The target was a bacterial ankyrin repeat domain-containing protein.

Target sequence (residues cited without a prefix): MSGGKDINEALMDAAADCNVEEVKRCLEQGADPNYFHPVGDNHMQPTTPLRLLMFRLSDSLLEDHHFPKLAEIAKLLLKYGADPKPALEIAEHRYGKYDPHAKGPFMDVWHIIANATEEQ

Starting antibody Fv (heavy chain H: and light chain L:, each numbered sequentially): VH: QVQLQQPGTDLVKPGASVKLSCKASGYNFTNLNIHWVKQRPGQGLEWIGNIFNAIDTINQNEKFKNKATLTVDKSSSTAYMHLSSLTSEDSAVYYCAIEGEFYLYWGQGTTLTVSS VL: DIVMTQSQKFMSTSVGDRVSVTCKASQNIESNVAWYQQKPGQSPKALIYSASSRYSGVPDRFTGSGSGTDFTLTISDVQSEDLTEYFCEQNLALPFTFGGGTKLEIK

Structure prediction before any mutation:
Amino acid sequence: MSGGKDINEALMDAAADCNVEEVKRCLEQGADPNYFHPVGDNHMQPTTPLRLLMFRLSDSLLEDHHFPKLAEIAKLLLKYGADPKPALEIAEHRYGKYDPHAKGPFMDVWHIIANATEEQ
Amino acid sequence: QVQLQQPGTDLVKPGASVKLSCKASGYNFTNLNIHWVKQRPGQGLEWIGNIFNAIDTINQNEKFKNKATLTVDKSSSTAYMHLSSLTSEDSAVYYCAIEGEFYLYWGQGTTLTVSS
Amino acid sequence: DIVMTQSQKFMSTSVGDRVSVTCKASQNIESNVAWYQQKPGQSPKALIYSASSRYSGVPDRFTGSGSGTDFTLTISDVQSEDLTEYFCEQNLALPFTFGGGTKLEIK
Repeated sequence: MSGGKDINEALMDAAADCNVEEVKRCLEQGADPNYFHPVGDNHMQPTTPLRLLMFRLSDSLLEDHHFPKLAEIAKLLLKYGADPKPALEIAEHRYGKYDPHAKGPFMDVWHIIANATEEQ
Repeated sequence: QVQLQQPGTDLVKPGASVKLSCKASGYNFTNLNIHWVKQRPGQGLEWIGNIFNAIDTINQNEKFKNKATLTVDKSSSTAYMHLSSLTSEDSAVYYCAIEGEFYLYWGQGTTLTVSS
Repeated sequence: DIVMTQSQKFMSTSVGDRVSVTCKASQNIESNVAWYQQKPGQSPKALIYSASSRYSGVPDRFTGSGSGTDFTLTISDVQSEDLTEYFCEQNLALPFTFGGGTKLEIK
């Protein structure tokens, strides 16, 4: 019987909501930054927190204030050990080839994630 | 309120070219991700390509590589699709659509008729 | 390209019935499916995203299910306004691709 929200599910919801403070809280409490949300439980797309961020970037209704929050969430997830590679694969599938010279708030988030692979 | 405005109809001769427009209003054009989709009766829906302003990127379905050219005028918040060398196969409804979180929000479409 | 197949082009049903429209992907697309309703002379309108999530304002009688390759749109208590066409879409990867459509008709 589930009585409350799992910390990994809370992390996923916080990331989807661009809630930086809640993401930080979940990670500090041991949420898995590579948690793969299972299919069929809440009808949520099967994905990881960092992949979810890449999907969020496609939303044409995002406002300017969302991008710094998404960038901060990406940094937090990476700091706690999120694997950037699955997110970069989704980005290529959805947005085309990565351009390391491209600029803008969207690209700030993509650069954060892409640069994590270069440091490995 | 966010709206996509497309002209309702266009009638053109075979061999000509046409430039279809899609004006986005009530929307942050900087993060515009506009898709174009072709619909012919009995042929279903075909994705033509998209313009993703946030990264100045255009992606096109290979099927339409030599048929359609996608452009954007940021100053007027208008996306364009240029169709060249028109044939009867190009008679269709052409939709622009913006990408929401995990779905498309569609314009009303432009009905293009290519007739001799 | 990922092929989306709606094997039934037409389905007969009656007001008040329960009907299921199916969609099959040529490869695993996880839950990256949207369902659209299209009435004659109108543009497609979103019903379901992420395989099972209802778009805002969509009646509870519309439910989506499935993952991987097999997806279903179910309409319970069919209403007369539901007798129109339905498309699935995969949005995992470009090019986005669509099923051929299923028209619901009066039995």

All structures and binding outcomes described here were computed predictions, not measurements.

The first mutant combined H:Asn33 to Leu, H:Phe102 to Ile and L:Leu94 to Gly. The backbone of H:Asn33 had hydrogen-bonded to Ser60, H:Phe102 had rested against Gln45 and Phe55, and L:Leu94 had touched Arg94 while sharing a backbone hydrogen bond with His93. The mutant ranked far worse than the starting design, which remained the current lead. No reliable binding arrangement emerged, so no single mutation could be blamed.

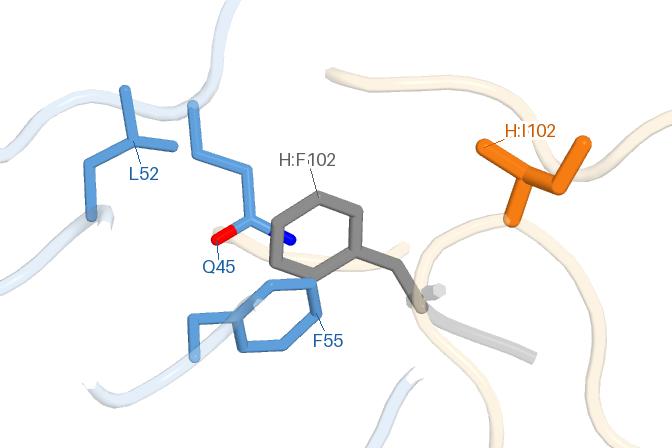
H:Phe102 to Ile near Gln45, Leu52 and Phe55, with the old side chain gray, the new one orange and target residues blue. Dashes in these pictures mark polar contacts in a single prediction; only those that persist from model to model count as bonds in the text.

H:Asn33 to Arg changed only the CDR-H1 residue beside Ser60. The ranking hardly moved. Arginine kept the backbone bond, reached Tyr95 and hydrogen-bonded to the backbones of Leu57 and Ser58, but lost contacts between CDR-H2 and Phe106 may have offset these gains.

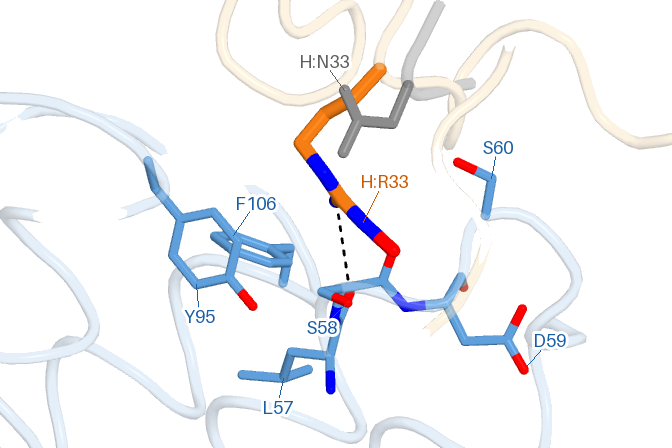
H:Asn33 to Arg, with Leu57, Ser58, Ser60 and Tyr95.

Next came H:Glu99 to Asp, H:Glu101 to Met and L:Tyr55 to Ala. In CDR-H3, H:Glu99 had bonded to Ser58, Ser60 and Arg94, while H:Glu101 had paired with Arg56 near the like-charged Asp59. L:Tyr55 had no stable contact. The modelled interaction was essentially unchanged. Aspartate retained the Ser60 bonds and Arg94 salt bridge, and methionine's packing against Phe55, Arg56 and Asp59 perhaps compensated for the lost charge pair.

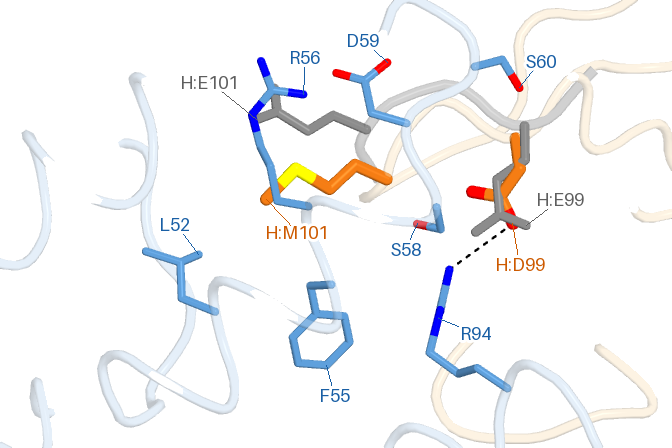
H:Glu99 to Asp and H:Glu101 to Met, with Arg56, Asp59, Ser60 and Arg94.

H:Gly100 to Val added a side chain where CDR-H3 had only grazed Ser58 and Asp59. This mutant ranked better and became the current lead. Valine lay against Leu61, probably burying hydrophobic surface that glycine could not cover.

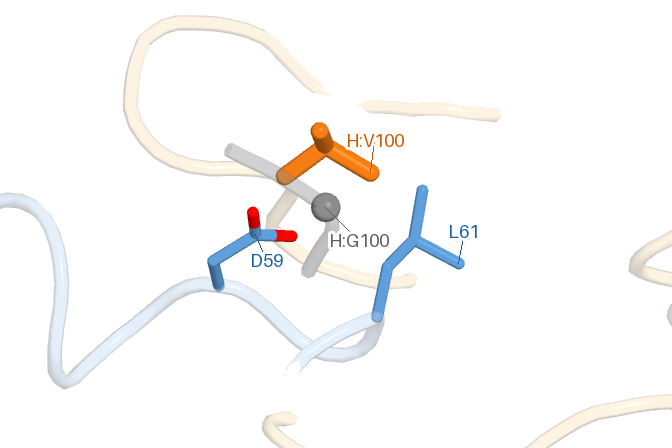
H:Gly100 to Val beside Asp59 and Leu61.

H:Asn33 to Leu was then tested alone, at the position whose backbone bonded to Ser60. The modelled interaction got weaker. Leucine touched Ser58 but lost that bond. Since arginine had been tolerated, the site appeared to prefer a polar residue.

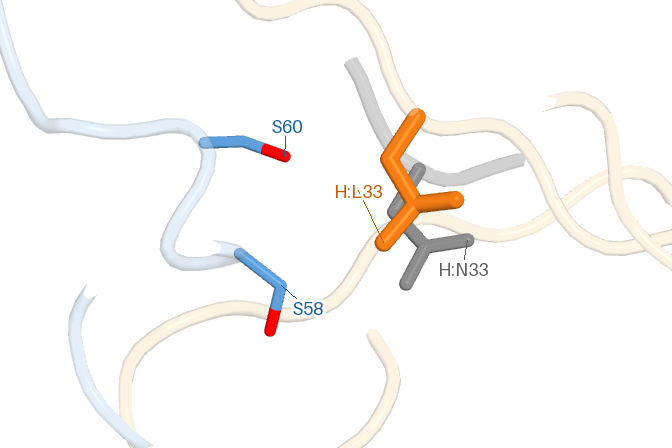
H:Asn33 to Leu beside Ser58 and Ser60.

Another mutant carried L:Glu30 to Arg, L:Leu94 to Arg and L:Phe96 to Arg. L:Glu30 had formed a salt bridge with Arg51, and the two CDR-L3 residues had lain near Arg94. It ranked far worse, and the complex could not be modelled with confidence. Repulsion from the target's arginines was a plausible cause.

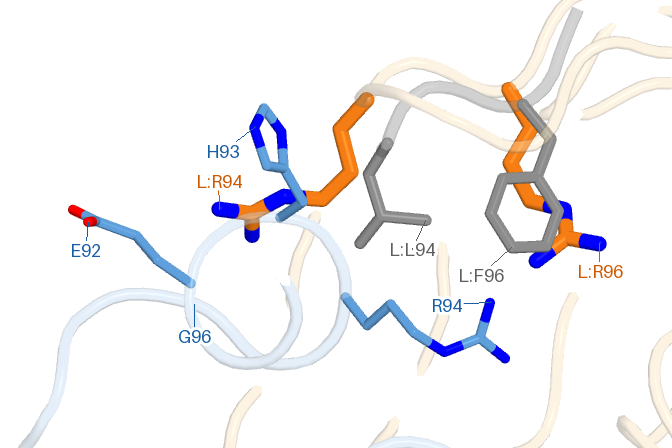
L:Leu94 to Arg and L:Phe96 to Arg, with Glu92, His93, Arg94 and Gly96.

H:Tyr27 to Phe removed the hydroxyl from a CDR-H1 ring that leaned on Leu61. The result was level with the current lead. Phenylalanine made the same contact, suggesting that the ring sufficed here.

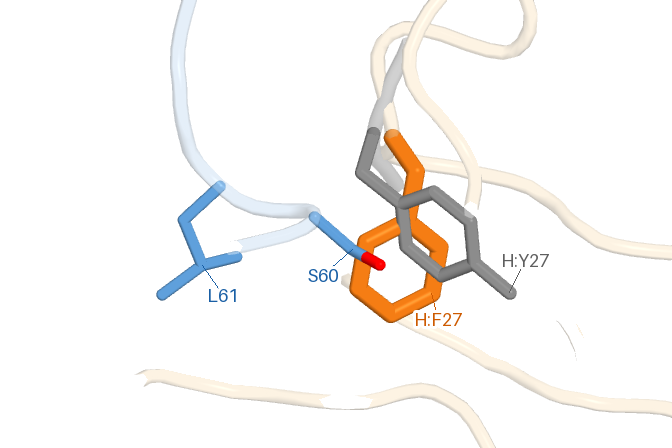
H:Tyr27 to Phe beside Ser60 and Leu61.

H:Tyr27 to Ala, L:Ser31 to Ala and L:Leu94 to Phe altered residues touching Leu61, Pro46 and the His93–Arg94 pair, respectively. Together they weakened the modelled interaction. The Pro46 and Arg94 contacts survived, but H:Ala27 scarcely reached Leu61, and L:Phe94 lacked the backbone bond to His93. Either loss could have mattered.

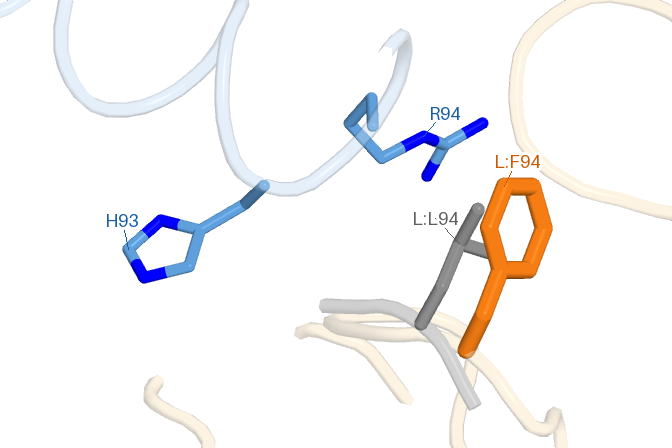
L:Leu94 to Phe beside His93 and Arg94.

H:Thr57 to Lys lengthened a CDR-H2 residue that had just brushed Tyr95. The modelled interaction got stronger, and the mutation was carried forward. Lysine lay along Tyr95 and Gly96 and hydrogen-bonded to the Lys97 backbone, so its reach was the likely advantage.

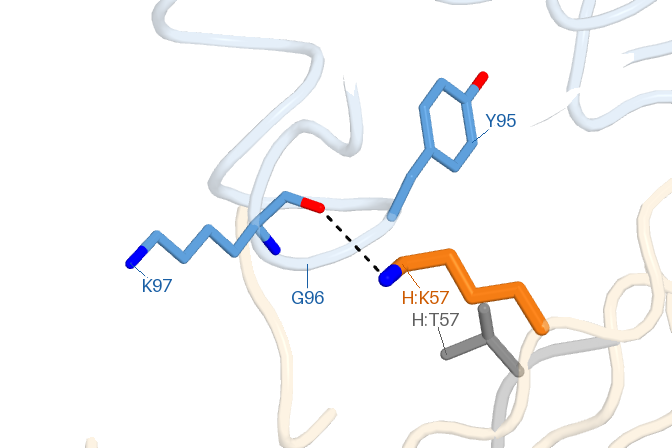
H:Thr57 to Lys, with Tyr95, Gly96 and Lys97.

H:Asn28 to Tyr, H:Asn31 to Asp and L:Phe96 to Leu followed. Both asparagines had hydrogen-bonded to Asp64, H:Asn31 had also contacted Leu62 and Phe67, and L:Phe96 had skimmed Arg94. This combination ranked far worse. It gave no dependable structure, although placing a carboxylate near Asp64 may have contributed.

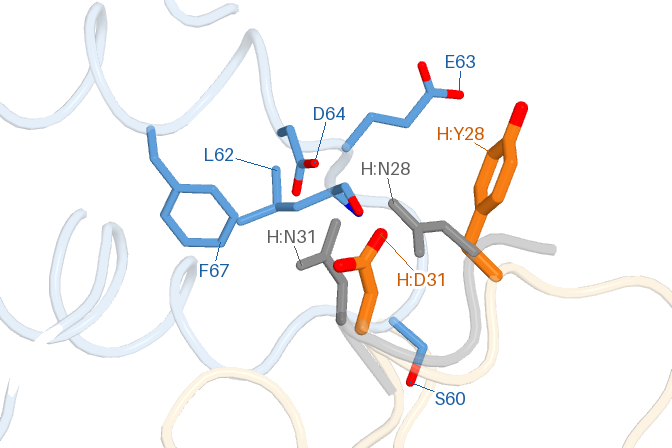
H:Asn28 to Tyr and H:Asn31 to Asp, with Leu62, Glu63, Asp64 and Phe67.

H:Ile55 to Phe enlarged the CDR-H2 side chain resting on Phe106 and Met107. The ranking stayed about the same, and isoleucine was retained. The ring met the same two residues, apparently exchanging one adequate hydrophobic contact for another.

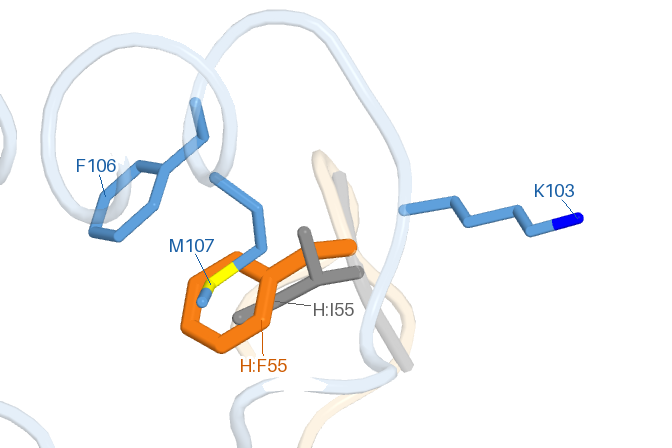
H:Ile55 to Phe, with Lys103, Phe106 and Met107.

L:Asn32 to Asp put a charge on the CDR-L1 residue that hydrogen-bonded to Gln45. The modelled interaction became much weaker. Aspartate lost the bond and only grazed Phe55, while L:Ser50 also lost its packing against Gln45. A carboxylate was probably costly to shield from water beside these uncharged residues.

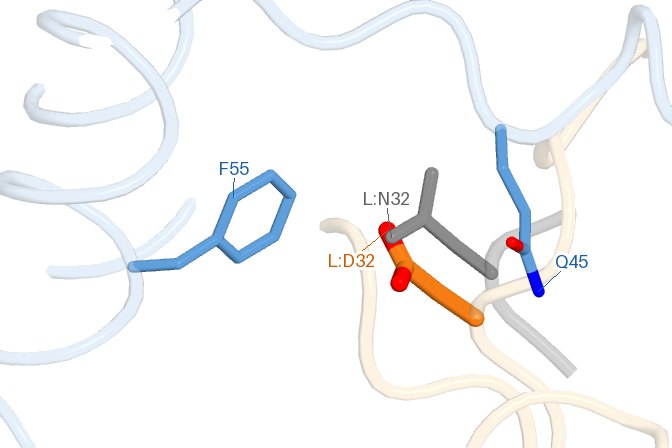
L:Asn32 to Asp beside Gln45 and Phe55.

L:Glu30 to Asp shortened the side chain paired with Arg51. The mutant ranked worse. Because the salt bridge persisted, the contacts did not explain the difference.

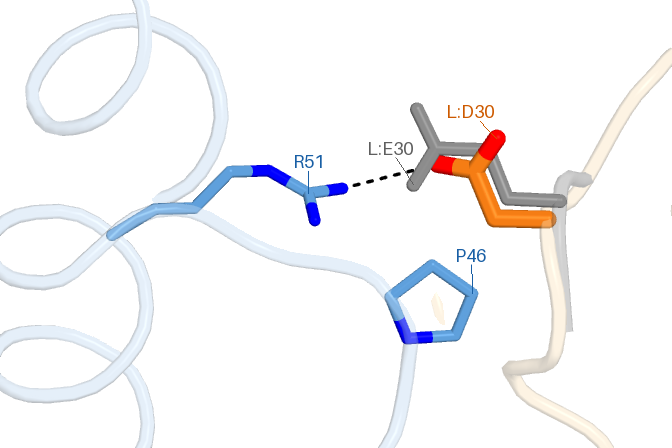
L:Glu30 to Asp beside Pro46 and Arg51.

H:Ile55 to Phe returned alongside H:Phe102 to Tyr and L:Asn32 to Phe. H:Ile55 had touched Phe106 and Met107, H:Phe102 had touched Gln45 and Phe55, and L:Asn32 had bonded to Gln45. The combination ranked better, and all three mutations entered the current lead. H:Phe55 now also reached Trp110, H:Tyr102 kept the earlier contacts, and L:Phe32 packed against Gln45, Phe55 and Ile90 of the target. Broader aromatic packing plausibly outweighed the lost Gln45 bond. H:Ile55 to Phe had been neutral alone, which suggested a role for the other mutations without isolating either.

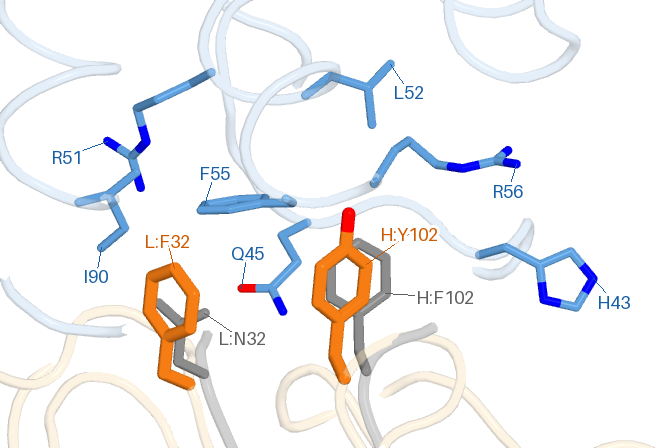
H:Phe102 to Tyr and L:Asn32 to Phe, with target residues including Gln45, Phe55 and Ile90.

The next mutant joined H:Asn31 to Gly, H:Phe52 to Leu and H:Val100 to Leu. H:Asn31 had bonded to the Leu57 and Asp59 backbones and touched Leu62 and Phe67, while the other two had met Tyr95 and Leu61, respectively. Little changed in the ranking, and the current lead stood. Both leucines preserved those contacts. Glycine gave up the asparagine's bonds, perhaps balanced by new heavy-chain contacts with Leu57, Pro105 and Phe106.

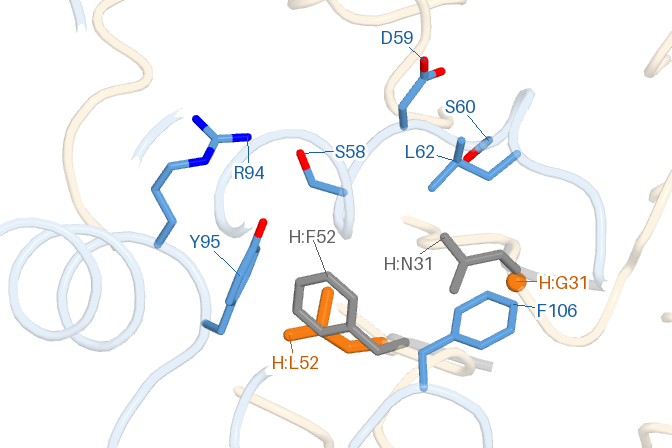
H:Asn31 to Gly and H:Phe52 to Leu, with Asp59, Leu62, Tyr95 and Phe106.

L:Tyr55 to Ala, now alone, trimmed a CDR-L2 residue with no lasting target contact. The modelled interaction held steady. Alanine made no stable contact either, consistent with a position outside the interface.

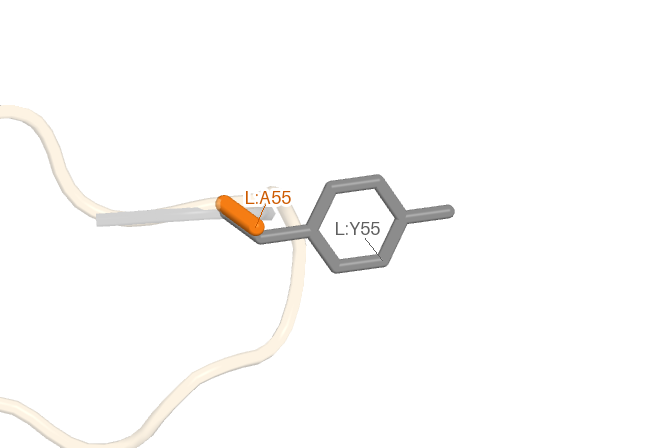
L:Tyr55 to Ala, with no target residue near enough to draw.

H:Asn31 to Gln was combined with L:Ser31 to Ala and L:Leu92 to Met. The asparagine had bonded to Leu57 and Asp59, the serine had touched Pro46, and the leucine had rested on Ile90. The mutant ranked worse. Glutamine bonded to Asp64 instead, alanine kept the Pro46 contact, methionine hardly reached Ile90, and H:Tyr27 lost its bonds to Leu61 and Glu63. Disturbed CDR-H1 bonding or looser CDR-L3 packing could have been responsible.

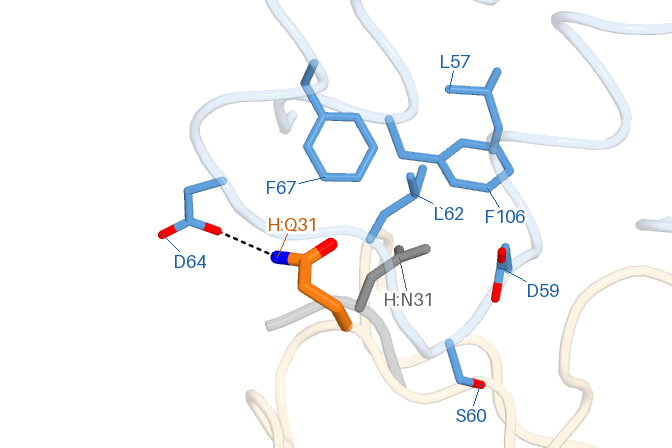
H:Asn31 to Gln, with Leu57, Asp59, Asp64 and Phe67.

The best design overall carried H:Ile55 to Phe, H:Thr57 to Lys, H:Gly100 to Val, H:Phe102 to Tyr and L:Asn32 to Phe, and it ranked far better than the start.

Final sequence: VH: QVQLQQPGTDLVKPGASVKLSCKASGYNFTNLNIHWVKQRPGQGLEWIGNIFNAFDKINQNEKFKNKATLTVDKSSSTAYMHLSSLTSEDSAVYYCAIEVEYYLYWGQGTTLTVSS VL: DIVMTQSQKFMSTSVGDRVSVTCKASQNIESFVAWYQQKPGQSPKALIYSASSRYSGVPDRFTGSGSGTDFTLTISDVQSEDLTEYFCEQNLALPFTFGGGTKLEIK

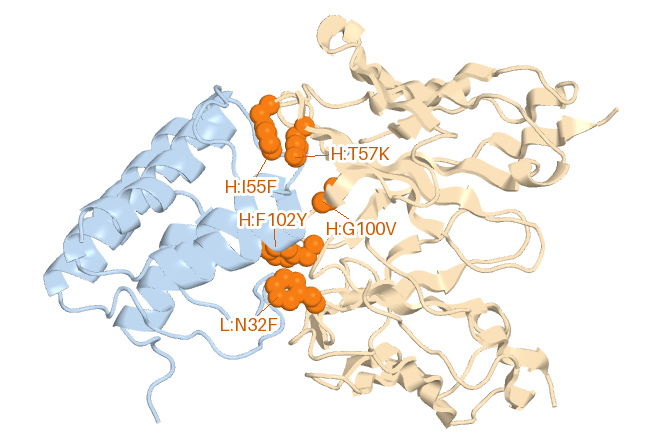
The final complex, with the target pale blue, the binder pale orange and the mutated side chains as orange spheres.

The predictions favored covering the target's hydrophobic patches. That meant valine or leucine at H:100 and an aromatic ring at H:27 against Leu61, a bulky nonpolar residue at H:55 against Phe106 and Met107, and, as part of a combination, aromatic residues at H:102 and L:32 around Gln45, Phe55 and Ile90. Among polar side chains, they favored lysine at H:57 reaching the Tyr95–Lys97 loop, asparagine or arginine at H:33, and glutamate over aspartate at L:30 opposite Arg51. The leading designs also kept an acid at H:99 for Arg94, along with backbone bonds from H:33 and H:99 to Ser60 and from L:94 to His93.

The predictions argued against aspartate at L:32 and leucine at H:33. With less certainty, because these mutations came in groups, they also disfavored arginines facing Arg51 or Arg94, an acid beside Asp64, and replacing L:Leu94.